Student: This site has a tyrosine in a short loop, with acidic residues on either side. It belongs to a helix-turn-helix DNA binding domain protein from unclassified Caudoviricetes.

The target sequence is: MAKHTIRGFQEDKALLLVETIAKKTGDRIDAGRVHYLMMKHGIVSDITYWRRVEDVLSDLGYDYDEILEVAQ

The starting antibody Fv is: VH: QVQLVESGGGVVQPGRSLRLSCAASGFTFSKNHMHWVRQAPGKGLEWVAVIRRRYGRTYSVDSVKGRFTISRDNSKNTLFLQMNSLRAEDTAVYYCAKQIRAIRTAEAMDVWGQGTTVTVSS VL: QSVLTQPPSVSAAPGQKVTISCSGSSSIDGYAGDSWYQQLPGTAPKLLIYDNNKRLSGIPDRFSGSKSGTSTTLGITGLQTGDEADYYCGTWDINRSQMVFGGGTKLTVL

Co-folded model of the target and the binder:
Amino acid sequence: MAKHTIRGFQEDKALLLVETIAKKTGDRIDAGRVHYLMMKHGIVSDITYWRRVEDVLSDLGYDYDEILEVAQ
Amino acid sequence: QVQLVESGGGVVQPGRSLRLSCAASGFTFSKNHMHWVRQAPGKGLEWVAVIRRRYGRTYSVDSVKGRFTISRDNSKNTLFLQMNSLRAEDTAVYYCAKQIRAIRTAEAMDVWGQGTTVTVSS
Amino acid sequence: QSVLTQPPSVSAAPGQKVTISCSGSSSIDGYAGDSWYQQLPGTAPKLLIYDNNKRLSGIPDRFSGSKSGTSTTLGITGLQTGDEADYYCGTWDINRSQMVFGGGTKLTVL
Repeated sequence: MAKHTIRGFQEDKALLLVETIAKKTGDRIDAGRVHYLMMKHGIVSDITYWRRVEDVLSDLGYDYDEILEVAQ
Repeated sequence: QVQLVESGGGVVQPGRSLRLSCAASGFTFSKNHMHWVRQAPGKGLEWVAVIRRRYGRTYSVDSVKGRFTISRDNSKNTLFLQMNSLRAEDTAVYYCAKQIRAIRTAEAMDVWGQGTTVTVSS
Repeated sequence: QSVLTQPPSVSAAPGQKVTISCSGSSSIDGYAGDSWYQQLPGTAPKLLIYDNNKRLSGIPDRFSGSKSGTSTTLGITGLQTGDEADYYCGTWDINRSQMVFGGGTKLTVL
């Protein structure tokens, strides 16, 4: 069974975030830049992702609630 | 109506501490990033600190790191700035400010309080 | 470099146009936009423009913002005596995780 790497996790999450931003805003941002910001904020797992993704979005100039919060 | 009201300013000697408060009303405080910005007499604006809405994440300007602590109490709709080891160069009007809520924010601060004055002198 | 440079002062007559520049707004990837604030004498700052060119609700359309490269510009047309104030640009410095303001520009309406 292949080991899931921190880099692989970050790349996968970066692509998903870029897709979400594109759906919400139409903006196309570089997934490599998002990956860099995940590294900068120590995002290495799902737990750290949900705790720190607001910082990534803020660095990109987005409001967390407008991008990720789902209305019920 | 959205309102921010700062308090706790005063005249203190160098090396002493002060705690500033900012009472918020008219918006959902817990859903907003909050900032402190200061302005020395006759000078421009200097950003001091931000506290994120989630997980108590904070950032501050280098000159206050280790001395100032931004915090919040969401149950009381109150933002705080604990200022320790005060220096003469910390003399300023201190504003609290709410970050704008828009799809793109640019970390912009759309609502400001009137400010509270801190004077550090011997 | 996280310094934002503004001219210290600008002036023009009522009814005319001025621009105020803000240089060095170098977010590494350009995604975080710039903001502009007005400070009337003796008052708290007031947000005019965010995300380079978006006016806050209630701000007249004679205030505008633009960005070209690392330089951001605030434009004010139809100058009024009530526009006499200090104007600050601001940007988020991604590398330092800090907000940075320019040094401010005093607008005099003659």

How should I read its mutants?

Tutor: All structures and binding effects here are predicted by computer, not measured. That tyrosine is target Tyr62. HC and LC mark the antibody's heavy and light chains, each numbered sequentially. Each mutant is made from, and compared with, the working design, the best so far.

Student: What does HC Arg52 to Trp do in CDR-H2?

Tutor: Predicted affinity decreases sharply. The arginine forms a salt bridge with target Asp55, which a bulky, neutral indole cannot replace. That is a likely cause, though the mutant cannot be placed reliably on the target.

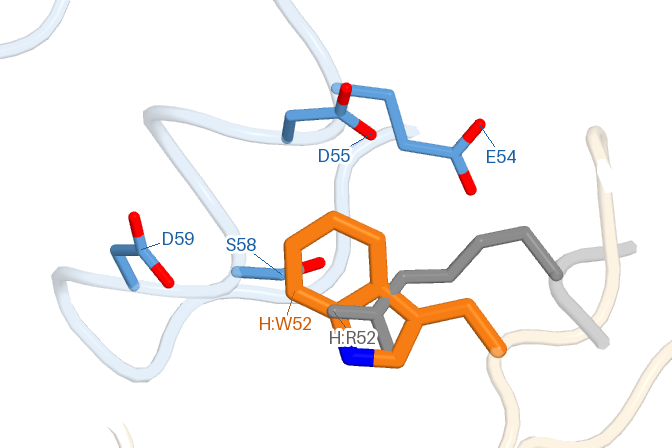
HC Arg52 to Trp, with the old side chain gray, the new one orange, and target Glu54, Asp55, Ser58 and Asp59 blue. Each close-up shows one of several predicted models, with close polar atoms joined by dashes; some don't hold up in repeat predictions, and the text doesn't count them.

Student: And LC Ala32 to Lys with LC Ile94 to Gln?

Tutor: The pair is predicted to diminish binding. In CDR-L1, Ala32 only grazes target Asp59, Leu60 and Gly61. In CDR-L3, Ile94 rests against target Leu37 and Asp59, its backbone hydrogen-bonding to Lys40. The new arrangement is uncertain, and either mutation could be responsible.

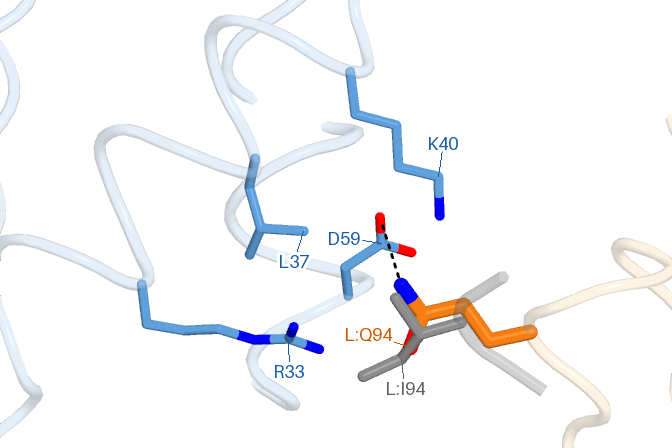
LC Ile94 to Gln, with target Leu37, Lys40 and Asp59.

Student: What about LC Ile94 to Lys alone?

Tutor: It is a poorer predicted binder, with no dependable geometry. Lysine probably sacrifices isoleucine's compact hydrophobic packing and brings positive charge near target Lys40.

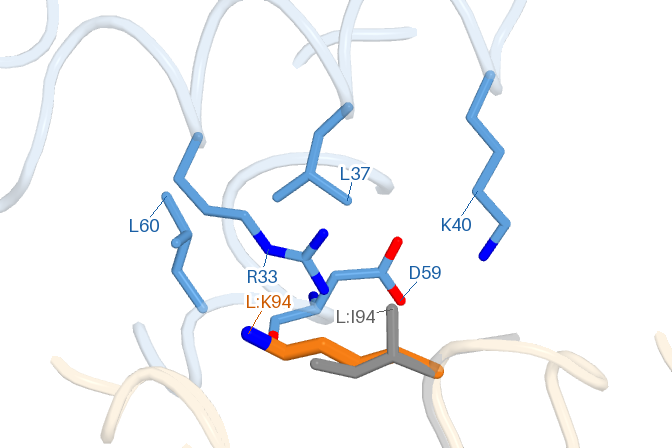
LC Ile94 to Lys, overlaid on the earlier pose, with target Leu37, Lys40 and Asp59.

Student: How about HC Ile103 to Phe plus LC Asp29 to Trp?

Tutor: Predicted affinity decreases. In CDR-H3, Phe103 keeps the backbone hydrogen bond with target Asp63 and contact with Glu66, but trades Thr25 and Ile67 for Lys24. In CDR-L1, Trp29 still lies against target Arg33, but a backbone hydrogen bond replaces the salt bridge. Their effects cannot be separated.

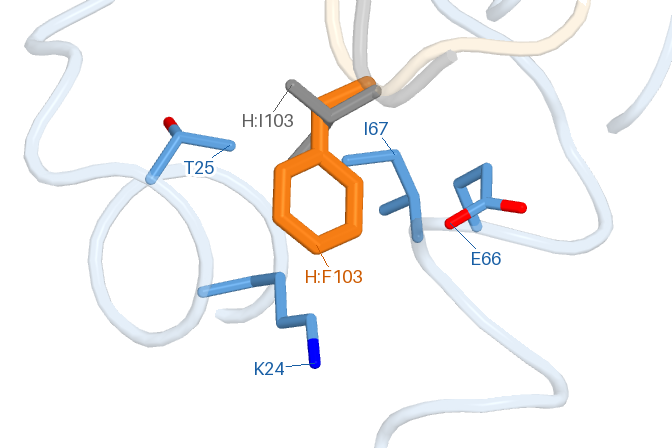
HC Ile103 to Phe, with target Lys24, Thr25, Glu66 and Ile67.

Student: What happens with HC Arg57 to Glu?

Tutor: This charge reversal is predicted to diminish binding. The CDR-H2 arginine pairs with target Asp55 but sits against the like-charged target Arg52. Glutamate's placement is unclear, but it may simply exchange one repulsion for another, now with Asp55.

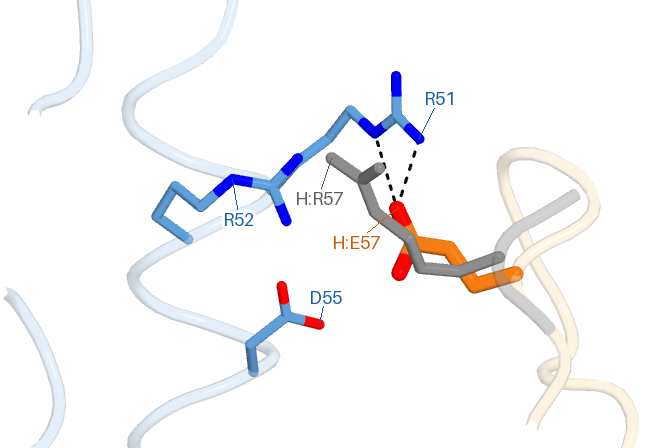
HC Arg57 to Glu, with target Arg51, Arg52 and Asp55.

Student: And HC Arg104 to Thr with LC Asn95 to Gln?

Tutor: That is a far poorer predicted binder. Arg104, in CDR-H3, forms a salt bridge with target Asp27, hydrogen-bonds to Tyr62 and the Leu60 backbone, and lies against Tyr62. Asn95, in CDR-L3, merely brushes target Tyr36 and Lys40. Losing the arginine seems the likelier cause, but the mutations come together and the resulting complex is uncertain.

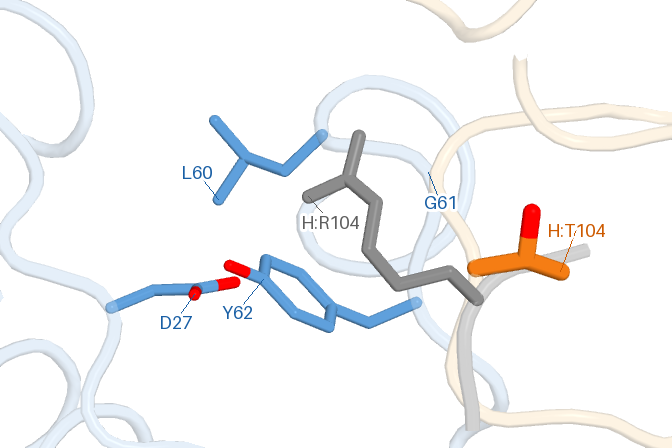
HC Arg104 to Thr, overlaid on the earlier pose, with target Asp27, Leu60 and Tyr62.

Student: What about HC Arg54 to His with HC Glu107 to His?

Tutor: Together they are predicted to boost binding, and both enter the working design. In CDR-H2, His54 stays against target Glu54 and Tyr64, with a hydrogen bond to Asp65 instead of a salt bridge. In CDR-H3, His107 still touches target Ser58 and adds a hydrogen bond to its backbone. Removing a carboxylate near this acidic surface may help, but neither mutation can be credited alone.

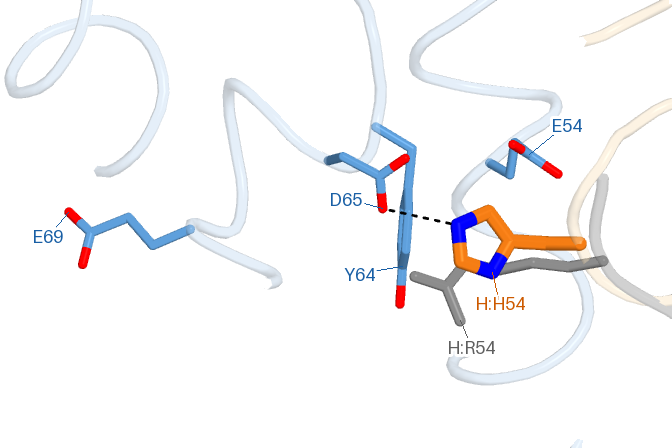
HC Arg54 to His, with target Glu54, Tyr64 and Asp65.

Student: How does HC Arg53 to Ser fare?

Tutor: Predicted affinity increases, so the serine is kept. This CDR-H2 position gives up packing and a salt bridge with target Asp65 for a hydrogen bond to Glu54. Perhaps a short polar group fits more easily than a long, flexible arginine.

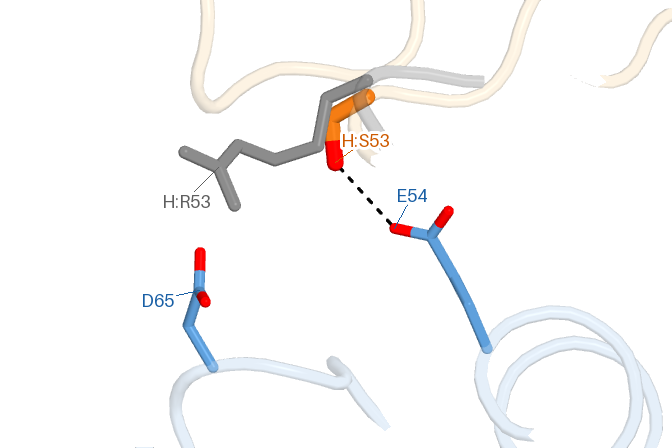
HC Arg53 to Ser, with target Glu54 and Asp65.

Student: And HC Arg57 to Ser?

Tutor: It is a better predicted binder and becomes the working design. Arginine's salt bridge with target Asp55 and hydrogen bond to His41 give way to a serine hydrogen bond with Asp55. HC Tyr59 also gains a hydrogen bond to target Arg52. Unlike arginine or glutamate, neutral serine presumably sits between the target's opposite charges without repelling either.

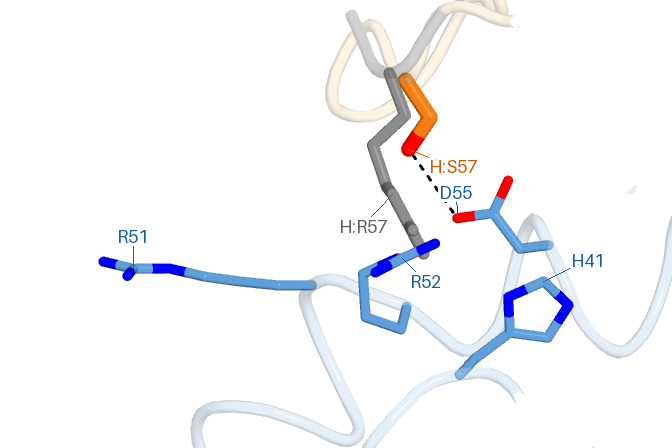
HC Arg57 to Ser, with target His41, Arg52 and Asp55.

Student: What do HC Ser53 to His and HC Arg104 to Asp do together?

Tutor: They are predicted to diminish binding greatly. In the working design, HC Ser53 hydrogen-bonds to target Glu54, while HC Arg104 leans on target Tyr62 and bonds to the Leu60 backbone. Aspartate cannot donate that hydrogen bond, and histidine might crowd its site, but there is no trustworthy structure to settle the cause.

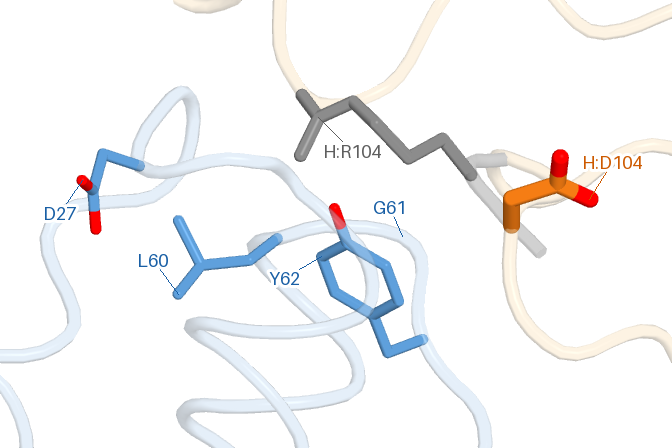
HC Arg104 to Asp, with target Asp27, Leu60 and Tyr62.

Student: How about LC Tyr31 to Gln?

Tutor: Predicted affinity is essentially unchanged, and the tyrosine stays. Either side chain at this CDR-L1 position nestles against target Arg33 and Leu60, suggesting that the aromatic ring is dispensable.

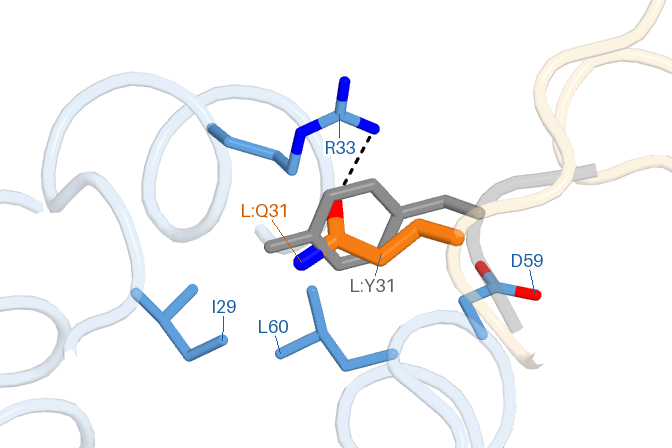
LC Tyr31 to Gln, with target Ile29, Arg33 and Leu60.

Student: And LC Ile94 to Leu?

Tutor: Leucine makes a poorer predicted binder. It retains isoleucine's backbone hydrogen bond to target Lys40 and contact with Asp59, and also reaches Leu37, which the working design no longer does. The contacts don't explain the decrease.

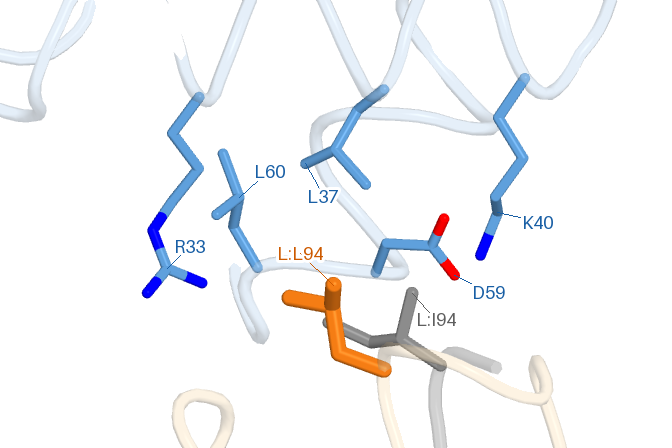
LC Ile94 to Leu, with target Leu37, Lys40 and Asp59.

Student: What does HC Arg104 to Glu do by itself?

Tutor: Predicted affinity decreases steeply, and the mutant's position on the target is unresolved. Glutamate cannot supply arginine's hydrogen bond to the target Leu60 backbone, probably suits Tyr62 less well, and may repel Asp27. This isolates the position and fits the threonine and aspartate mutants too.

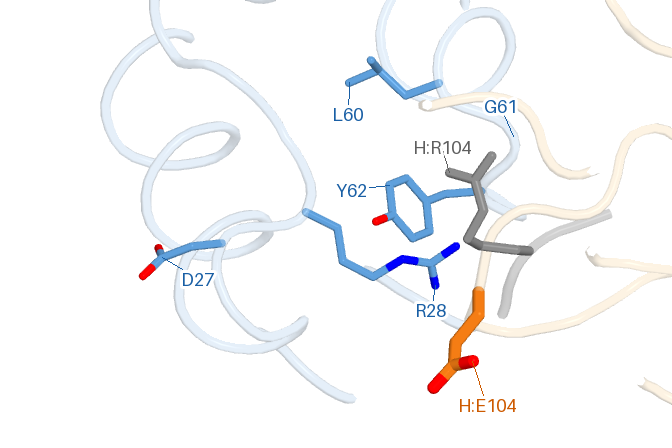
HC Arg104 to Glu, with target Asp27, Leu60 and Tyr62.

Student: What about HC Lys31 to Val with HC Thr105 to Val?

Tutor: The combination is predicted to diminish binding. In CDR-H1, lysine and valine alike hardly reach target Asp65. In CDR-H3, Val105 preserves threonine's backbone hydrogen bond with target Gly61 and contact with Asp63. A charge and a hydroxyl disappear, but the contacts reveal no cause.

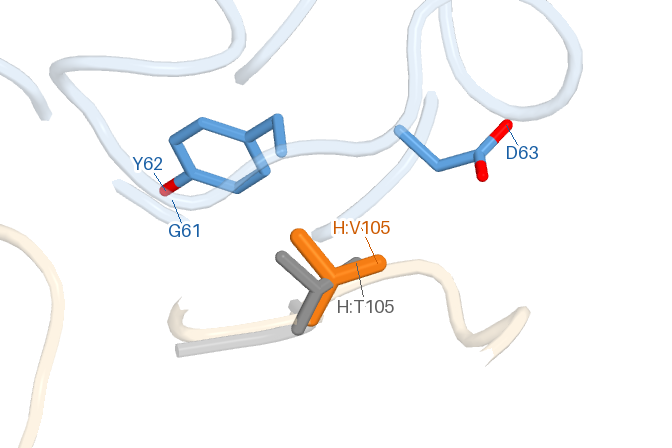
HC Thr105 to Val, with target Gly61, Tyr62 and Asp63.

Student: And HC Ile103 to Leu with LC Trp92 to Arg?

Tutor: This is a much poorer predicted binder. HC Leu103 keeps the backbone bond with target Asp63 and contact with Glu66, but shifts from Tyr62 to Thr25. In CDR-L3, Arg92 replaces tryptophan's hydrogen bond to target Asp59 with bonds to the Asp59 and Leu60 backbones, and touches Gly61. Meanwhile HC Arg104 loses its own bond to target Leu60. The arginines may compete, though the leucine could also contribute.

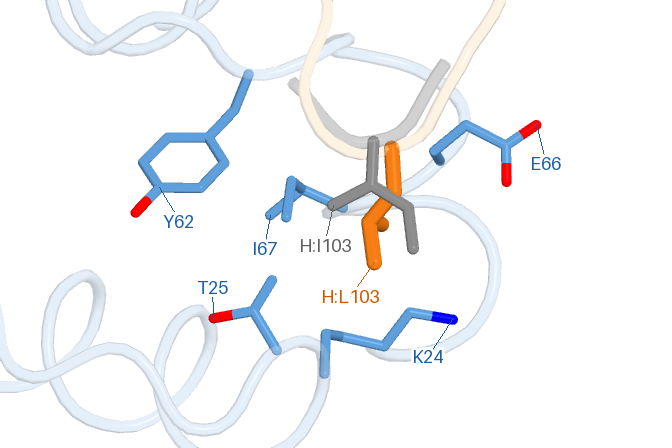
HC Ile103 to Leu, with target Thr25, Tyr62 and Glu66.

Student: Which design is best overall?

Tutor: The one carrying HC Arg53 to Ser, HC Arg54 to His, HC Arg57 to Ser and HC Glu107 to His, a far better predicted binder than the start.

Its sequence is: VH: QVQLVESGGGVVQPGRSLRLSCAASGFTFSKNHMHWVRQAPGKGLEWVAVIRSHYGSTYSVDSVKGRFTISRDNSKNTLFLQMNSLRAEDTAVYYCAKQIRAIRTAHAMDVWGQGTTVTVSS VL: QSVLTQPPSVSAAPGQKVTISCSGSSSIDGYAGDSWYQQLPGTAPKLLIYDNNKRLSGIPDRFSGSKSGTSTTLGITGLQTGDEADYYCGTWDINRSQMVFGGGTKLTVL

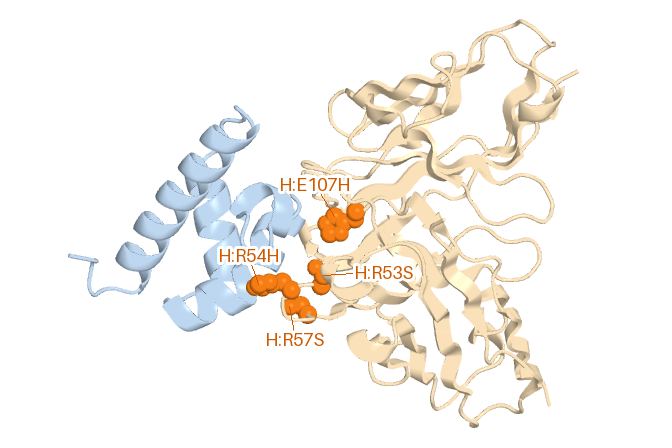
The final complex, with the target pale blue, the binder pale orange, and side chains that differ from the start as orange spheres.

Student: So what does this target want from a binder?

Tutor: The predictions favor a CDR-H3 that follows the loop around target Tyr62. HC Arg104 lies against that tyrosine, HC Ile103 and Thr105 make backbone hydrogen bonds, and HC Arg101 pairs with target Asp63 and Asp65. In CDR-H2, they favor HC Arg52 opposite target Asp55, but small, neutral hydrogen-bonding side chains at HC 53 and 57. Histidines at HC 54 and 107 are favored as a pair.

On the light chain, they prefer isoleucine at LC 94 and accept tyrosine or glutamine at LC 31. Keeping LC Trp92 by target Asp59 and LC Asp29 by target Arg33 looks sensible, though that evidence comes from paired mutations. Avoid replacing HC Arg52 or Arg104, putting acids at HC 57 or 104, and assuming that an acidic surface rewards every arginine.